# Side-chain swaps in a nanobody against a metal-sulfur cluster assembly factor

The target is a metal-sulfur cluster assembly factor from Micrococcaceae: MTETEISASRAINLEPPPLRDVQVALKDVVDPDLGANVVDLGLLYGLEYGDNNALVITMTLTSAACPLAGMIEEQVGKALSGIVGRWQLNWVWMPPWGPDRITDAGRNQMRALGPPPSATTCSEVGRS

The starting nanobody, numbered sequentially along its chain: EVQLVESGGGLVQAGGSLRLSCVASGIISGTILLAWYRQPPGNERDWVATIIRGVLHYADSVKGRFTVSRDNAKNTLYLQMNSLEPEDTATYYCWDDDNNIWGQGTLVTVSS

This is the structural model for those sequences.
């Protein structure tokens, strides 16, 4: 283990941030098809610290067949970098997501982007 | 003033198809979120399908059988329902999220 890896490990053993700060950080994670962040789309079902202060993120997607999971996980890693050292993402499909979970802020984010995009990864991939 | 009117409901045998229409009294071409919901008899209203910024989303129970679409020239939202099952029996509502408006509903009854 290098000095850098050891130093990052020790920094992460500090008192974990409040979950509300984690939720705010996760607003940097954007659904690339809809253009709004995952918190305001209602995709974040839960945050909790588990054993050894490891963060458990419970999330869903707008469709179970959506290939966006890897992209969102990458963004989560970036958003939590330097904030939470141990986290895992638990994808769930129950309860099913619906548009009534979208907040007013999420709606405003999507309206600010304007007309529908010319391409989508979810609908077209699910079709194939 | 602004109203949504669903039509196309009726009685159909299992395995059959129906196409629901939702005609808006106003222009919907700029509407970001349009949806279909359904309320089975004696139950809560459940989400069925949504068009959000042109991206189509479906509840797992209808995926592969139902198709949502819109025709902006006709101010109309459609729900094509194929391979219908008795569990699809419900009153179907369209929803315009931008205007916060429900339609009156159209009844679909699927007999076995």
């Amino acid at each position: 283990m290098t000095e850098t890896e050891i130093s990052a490990s020790r920094a992460i053993n500090l008192e974990p941030p409040p979950l509300r700060d984690v939720q705010v950080a996760l607003k940097d994670v954007v659904d690339p098809d809809l253009g709004a962040n995952v918190v305001d789309l209602g995709l974040l079902y839960g945050l909790e610290y588990g054993d050894n202060n490891a963060l458990v993120i419970t999330m869903t997607l707008t469709s179970a067949a959506c290939p966006l999971a890897g992209m969102i996980e990458e963004q989560v890693g970036k958003a939590l970098s330097g904030i939470v050292g141990r986290w895992q993402l638990n994808w769930v499909w129950m309860p099913p997501w619906g548009p009534d979970r979208i907040t007013d802020a999420g709606r405003n984010q999507m309206r600010a982007l304007g007309p529908p995009p010319s391409a989508t990864t979810c609908s077209e991939v699910g079709r194939s | 003033e602004v109203q949504l009117v669903e039509s196309g409901g009726g009685l159909v045998q299992a395995g059959g198809s129906l196409r629901l229409s939702c005609v808006a009294s106003g222009i919907i071409s700029g509407t970001i979120l349009l949806a279909w919901y359904r309320q089975p008899p004696g139950n809560e209203r459940d989400w069925v399908a949504t068009i959000i910024r042109g991206v189509l989303h479906y509840a797992d129970s209808v995926k592969g059988r139902f198709t949502v679409s819109r025709d902006n020239a006709k101010n109309t939202l459609y729900l094509q329902m194929n391979s219908l099952e008795p569990e699809d029996t419900a009153t179907y509502y369209c929803w315009d999220d931008d205007n916060n408006i429900w339609g009156q509903g159209t009844l679909v009854t699927v007999s076995s």

However plausible they look, all the structures and binding effects here are computed, not measured.

Trial 1. R53N, in the binder's CDR2, was predicted to destabilize the complex. Arg53 had hydrogen-bonded to the backbone of the target's Leu34, Gly114 and Pro115 while resting against its Met110, Leu113 and Pro116. With the shorter asparagine, no reliable binding arrangement emerged, so there were no new contacts to explain the result. The starting design remained the incumbent.

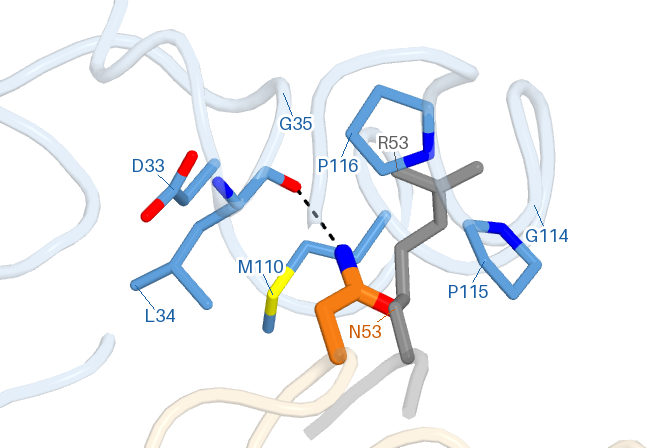
R53N, with the old side chain in gray, the new one in orange and target residues, including Leu34, Met110, Gly114 and Pro115, in blue. Only one of the repeated predictions is pictured each time, with dashes for its possible hydrogen bonds; the text counts only contacts that most of the models share.

Trial 2. With G54A, next door in CDR2, the nanobody was predicted to bind worse. Gly54 had only grazed the target's Pro116, whereas alanine's methyl group settled against its Thr120 and the binder shifted. The binder's His57 picked up contacts, but hydrogen bonds were lost from its Arg53 to the target's Leu34 and from its Lys63 to the target's Ser63. Glycine may suit this loop by bending in ways alanine cannot, and it stayed.

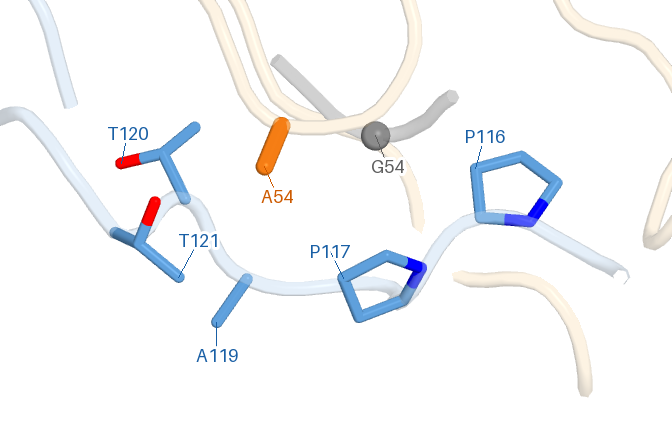
G54A beside the target's Pro116 and Thr120.

Trial 3. The CDR1 swap I32Q left predicted binding about the same. Ile32 had leaned on the target's Arg111. Glutamine kept that contact, reached the target's Met110 and hydrogen-bonded to the backbone of its Gly114. The binder moved, however, and its Arg53 and Lys63 lost the same hydrogen bonds as in trial 2. Gains and losses may have cancelled, and the swap was not kept.

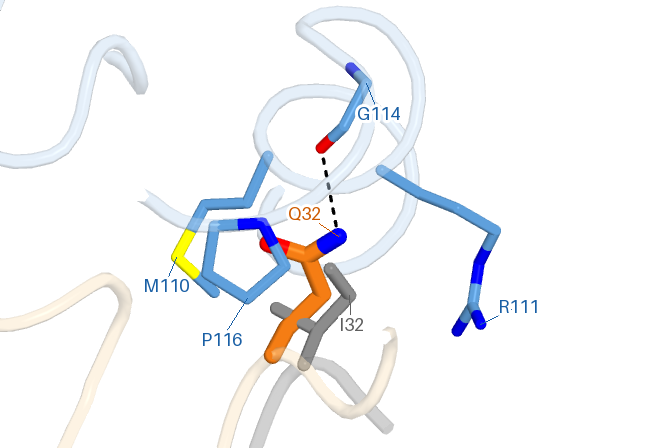
I32Q with the target's Met110, Arg111 and Gly114.

Trial 4. R53P was predicted to destabilize the complex severely. Arginine had donated hydrogen bonds to the target backbone around Gly114, but proline has no donor to offer and also constrains the loop that carries it. Either could have mattered, although the modelled placement was too uncertain to tell. The incumbent stood.

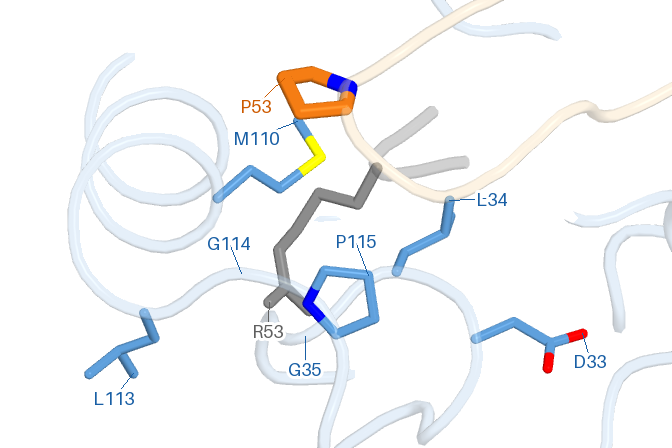
R53P near the target's Leu34, Met110, Gly114 and Pro115.

Trial 5. In CDR3, D97G was predicted to stabilize the complex. The binder's Asp97 had formed a salt bridge with the target's Arg107, which glycine hardly reached. In exchange, the binder's Ile32 and Leu33 closed in on Arg107, and its Thr50 met the target's Pro99. Some CDR2 contacts were lost, between Ile52 and the target's Trp97 and between His57 and the target's Thr62. Removing the side chain probably made room for nonpolar packing that was worth more than the salt bridge. The D97G design became the incumbent.

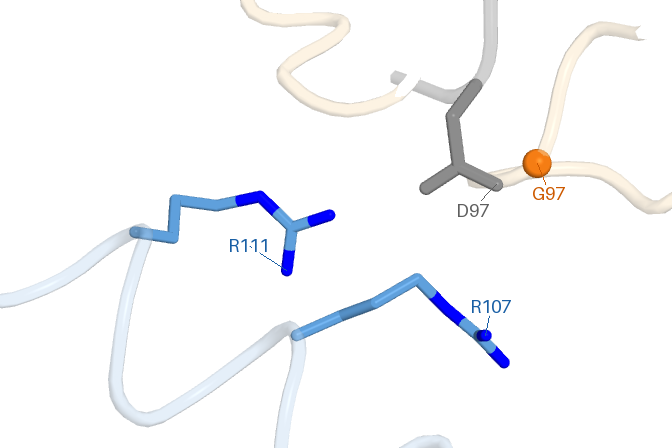
D97G facing the target's Arg107 and Arg111.

Trial 6. The CDR1 swap L33N gave a design predicted to bind far worse. Leu33 had been nestled against the target's Pro99 and Arg107. Asparagine gave up that packing for a hydrogen bond to the Pro99 backbone. A proline ring and the stalk of an arginine offer a greasy surface, which a small polar amide likely covers poorly. Leucine stayed.

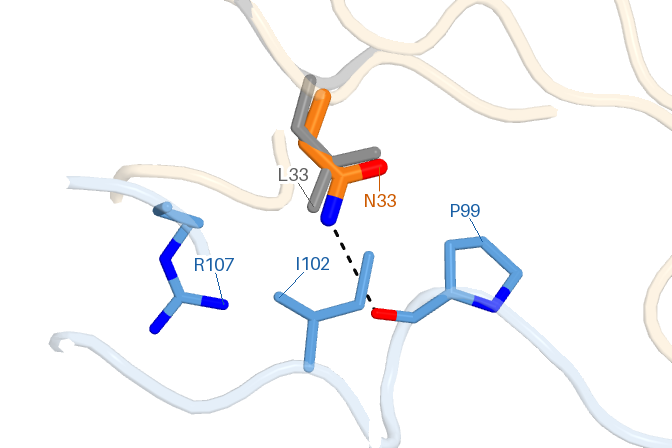
L33N among the target's Pro99, Ile102 and Arg107.

Trial 7. G97Q was predicted to destabilize the complex by a wide margin. Where the binder's glycine had scarcely brushed the target's Arg107, glutamine lay against it and hydrogen-bonded to the backbone of the target's Pro99 and Ile102. Meanwhile the binder's Leu33 lost Arg107, and its His57 lost the target's Ser123. The glutamine seems to have taken space that the leucine used better, a reminder that extra hydrogen bonds need not help. It was dropped.

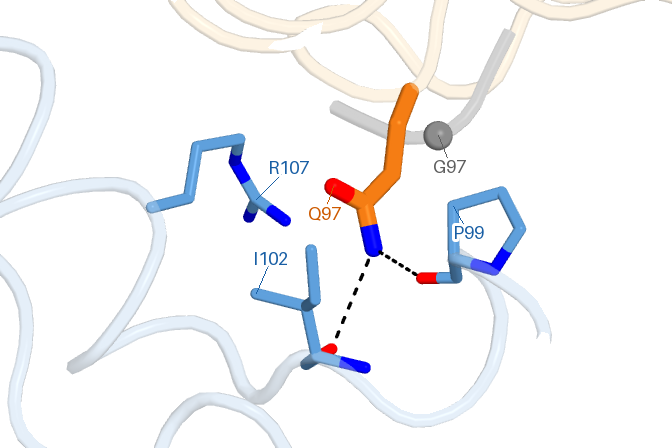
G97Q with the target's Pro99, Ile102 and Arg107.

Trial 8. Predicted binding was essentially unchanged by D98E, in CDR3. Glutamate formed the same salt bridge with the target's Arg111 that the binder's aspartate had, with modest reshuffling of CDR2 contacts. Arginine is long and flexible, so it can presumably meet an acid of either length. The incumbent kept Asp98.

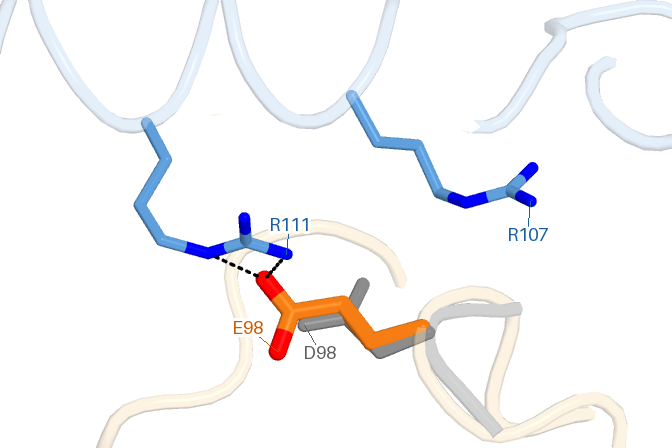
D98E opposite the target's Arg107 and Arg111.

Trial 9. Under G97Y, the nanobody was predicted to bind much worse. Glycine had taken up almost no room beside the target's Arg107, and with tyrosine in its place the binder found no dependable position. Crowding is only a guess here, but it agrees with aspartate and glutamine both faring worse than glycine. Gly97 stayed in the binder.

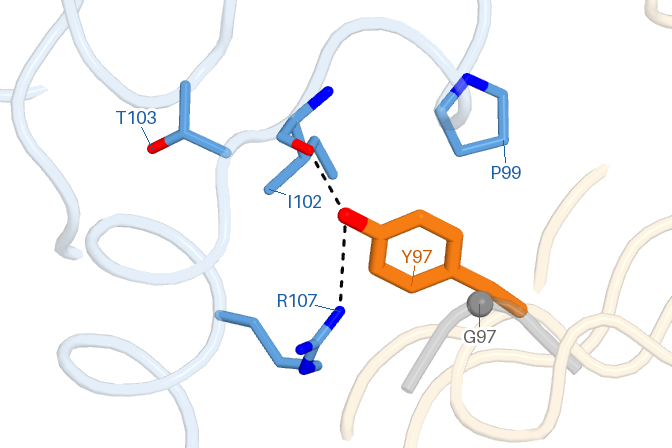
G97Y near the target's Pro99, Ile102, Thr103 and Arg107.

Trial 10. L33Y was predicted to destabilize the complex sharply. Leucine had fitted against the target's Pro99 and Arg107, while the tyrosine variant gave no trustworthy structure from which to read contacts. A broad ring with a polar tip may be too much for a site suited to a compact aliphatic group. The swap was discarded.

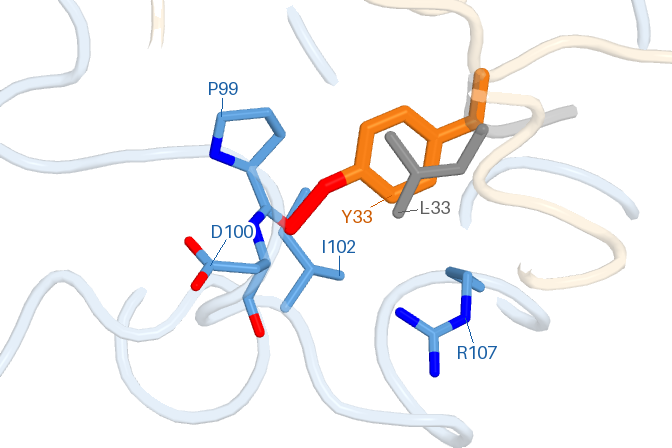
L33Y near the target's Pro99, Asp100, Ile102 and Arg107.

Trial 11. D98T produced a nanobody predicted to bind far worse. The salt bridge from the binder's Asp98 to the target's Arg111 disappeared, and the neutral threonine only skimmed Arg111 and the nearby Arg107. In CDR2, His57 also traded the target's Leu34 for its Thr62. Since glutamate had been tolerated, negative charge looks like the important property at position 98. The incumbent held.

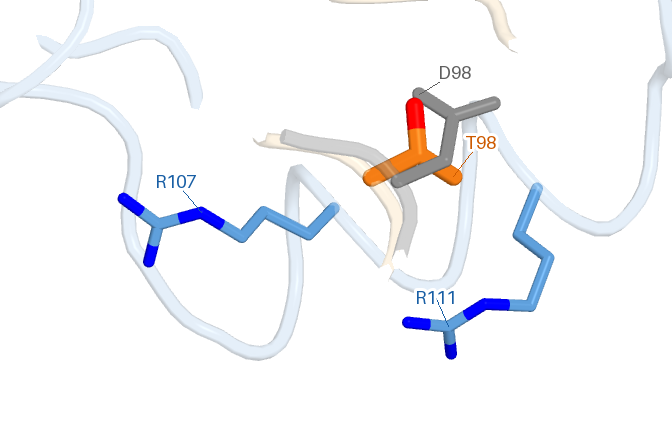
D98T by the target's Arg107 and Arg111, with the old binder overlaid on the new pose.

Trial 12. R53N, now made in the design carrying D97G, was predicted to stabilize the complex. In this incumbent, Arg53 had touched the target's Met110 and Leu113 and hydrogen-bonded to the backbone of its Gly114 and Pro115. Asparagine stayed against Met110 and bonded to the backbones of Met110 and Gly114, while the binder's His57 regained the target's Thr62. The same swap had been unfavorable in trial 1, and the backgrounds differed only by D97G. Perhaps that change seated the binder so that a short amide could reach the target backbone. The design with both swaps became the incumbent.

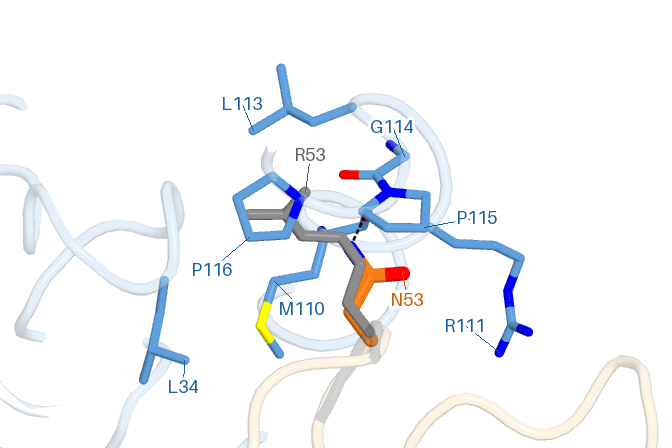
R53N with the target's Met110, Leu113, Gly114 and Pro115.

Trial 13. With N53M, the binder was predicted to bind worse. Methionine spread across the target's Met110, Arg111, Gly114 and Pro115, but its side chain could not replace asparagine's hydrogen bonds. The binder's Ile52, Val55 and His57 also lost packing. Exposed backbone carbonyls on this stretch of the target probably prefer a donor to a purely nonpolar neighbor. Asn53 was retained.

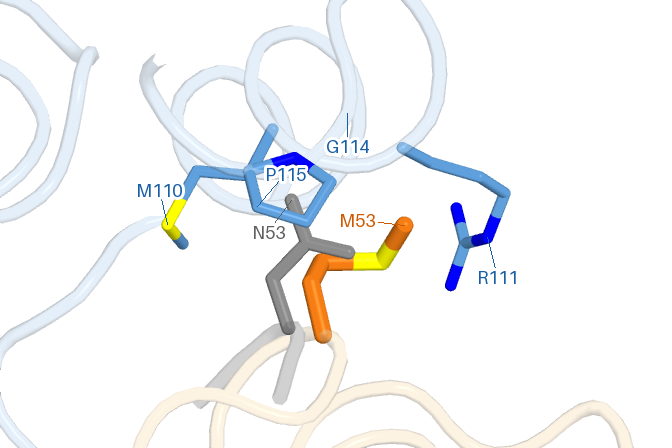
N53M against the target's Met110, Arg111, Gly114 and Pro115.

Trial 14. I52Y, in CDR2, was predicted to destabilize the complex greatly. Ile52 had sat against the target's Leu34 and Met110. Tyrosine kept both, extended to the target's Gly114 and Pro115, and hydrogen-bonded to the Met110 backbone. But the binder's Asn53 lost its bonds to Met110 and Gly114, and its Ile32 came away from the target's Arg107. The large ring apparently made its contacts at its neighbors' expense. Isoleucine stayed.

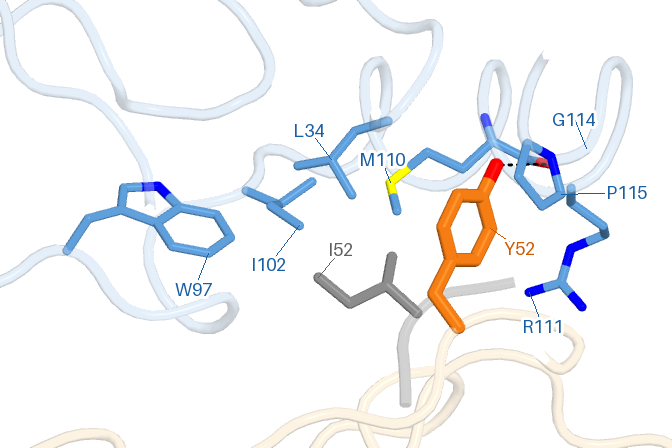
I52Y among the target's Leu34, Met110, Gly114 and Pro115.

Trial 15. L33I made no real difference to predicted binding. Isoleucine held on to the target's Arg107 and touched its Ile102 in place of Pro99. Set beside the asparagine and tyrosine results, this suggests that the site needs a medium-sized aliphatic side chain and cares less about where it branches. The incumbent kept Leu33.

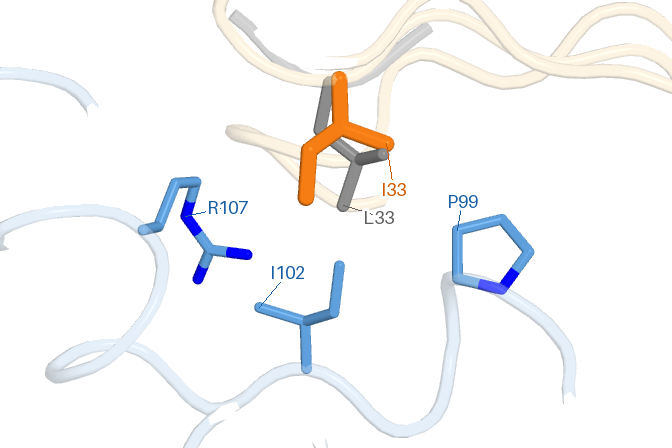
L33I with the target's Pro99, Ile102 and Arg107.

Trial 16. The CDR2 swap H57M yielded a nanobody predicted to bind better. His57 had rested on the target's Leu34, Thr62 and Ser123. Methionine kept Leu34 and Thr62 and exchanged Ser123 for the target's Trp97, although the binder's Ile52 let go of Leu34. A flexible, nonpolar side chain plausibly fits between a leucine and a tryptophan better than a rigid, polar ring does. The swap was kept.

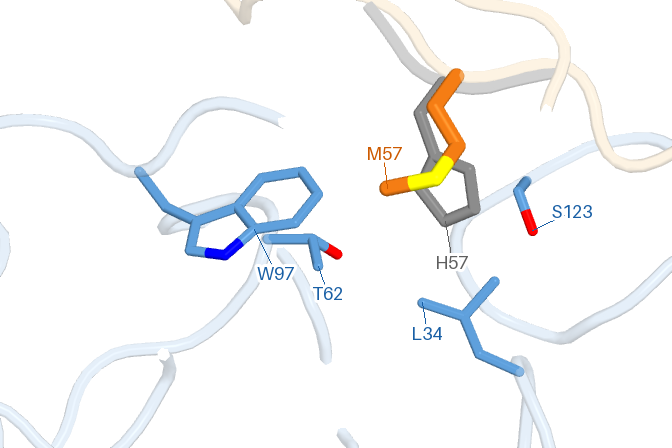
H57M beside the target's Leu34, Thr62, Trp97 and Ser123.

The best design overall combined D97G, R53N and H57M. It had a confidently modelled interface and was predicted to bind far better than the starting nanobody.

Its sequence: EVQLVESGGGLVQAGGSLRLSCVASGIISGTILLAWYRQPPGNERDWVATIINGVLMYADSVKGRFTVSRDNAKNTLYLQMNSLEPEDTATYYCWDGDNNIWGQGTLVTVSS

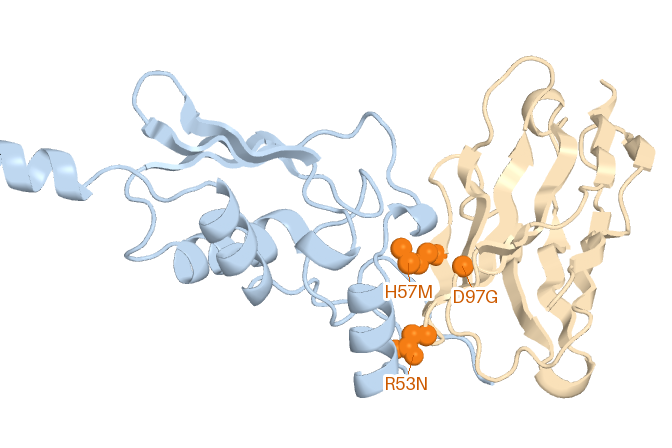
The whole final complex, with the target in pale blue, the binder in pale orange and the side chains that differ from the start as orange spheres.

Against this target, the predictions favor nonpolar packing on two patches. The target's Pro99 and Arg107 want leucine or isoleucine at binder position 33, supported by Ile32, with glycine at binder position 97 apparently leaving them room. The target's Leu34 and Trp97 suit methionine at position 57, and its nearby Met110 takes a compact isoleucine at 52. The binder's Tyr37, Trp47, Thr50 and Trp95 also gather around the target's Pro99, and its Gly54 and Leu56 pair with the target backbone at Gly126 and Glu124. Of these supporting positions only 54 was varied, and it preferred glycine.

The favored polar groups are an acid at binder position 98, facing the target's Arg107 and Arg111, and a hydrogen-bond donor at 53 for the target backbone around Gly114. That donor was best as asparagine once Gly97 was in place, and as arginine before. The predictions argue against tyrosine at binder positions 33, 52 or 97, a small polar residue at 33, proline or methionine at 53, and losing the charge at 98. Above all, they disfavor new hydrogen bonds that come at the cost of packing on the target's Pro99 and Arg107.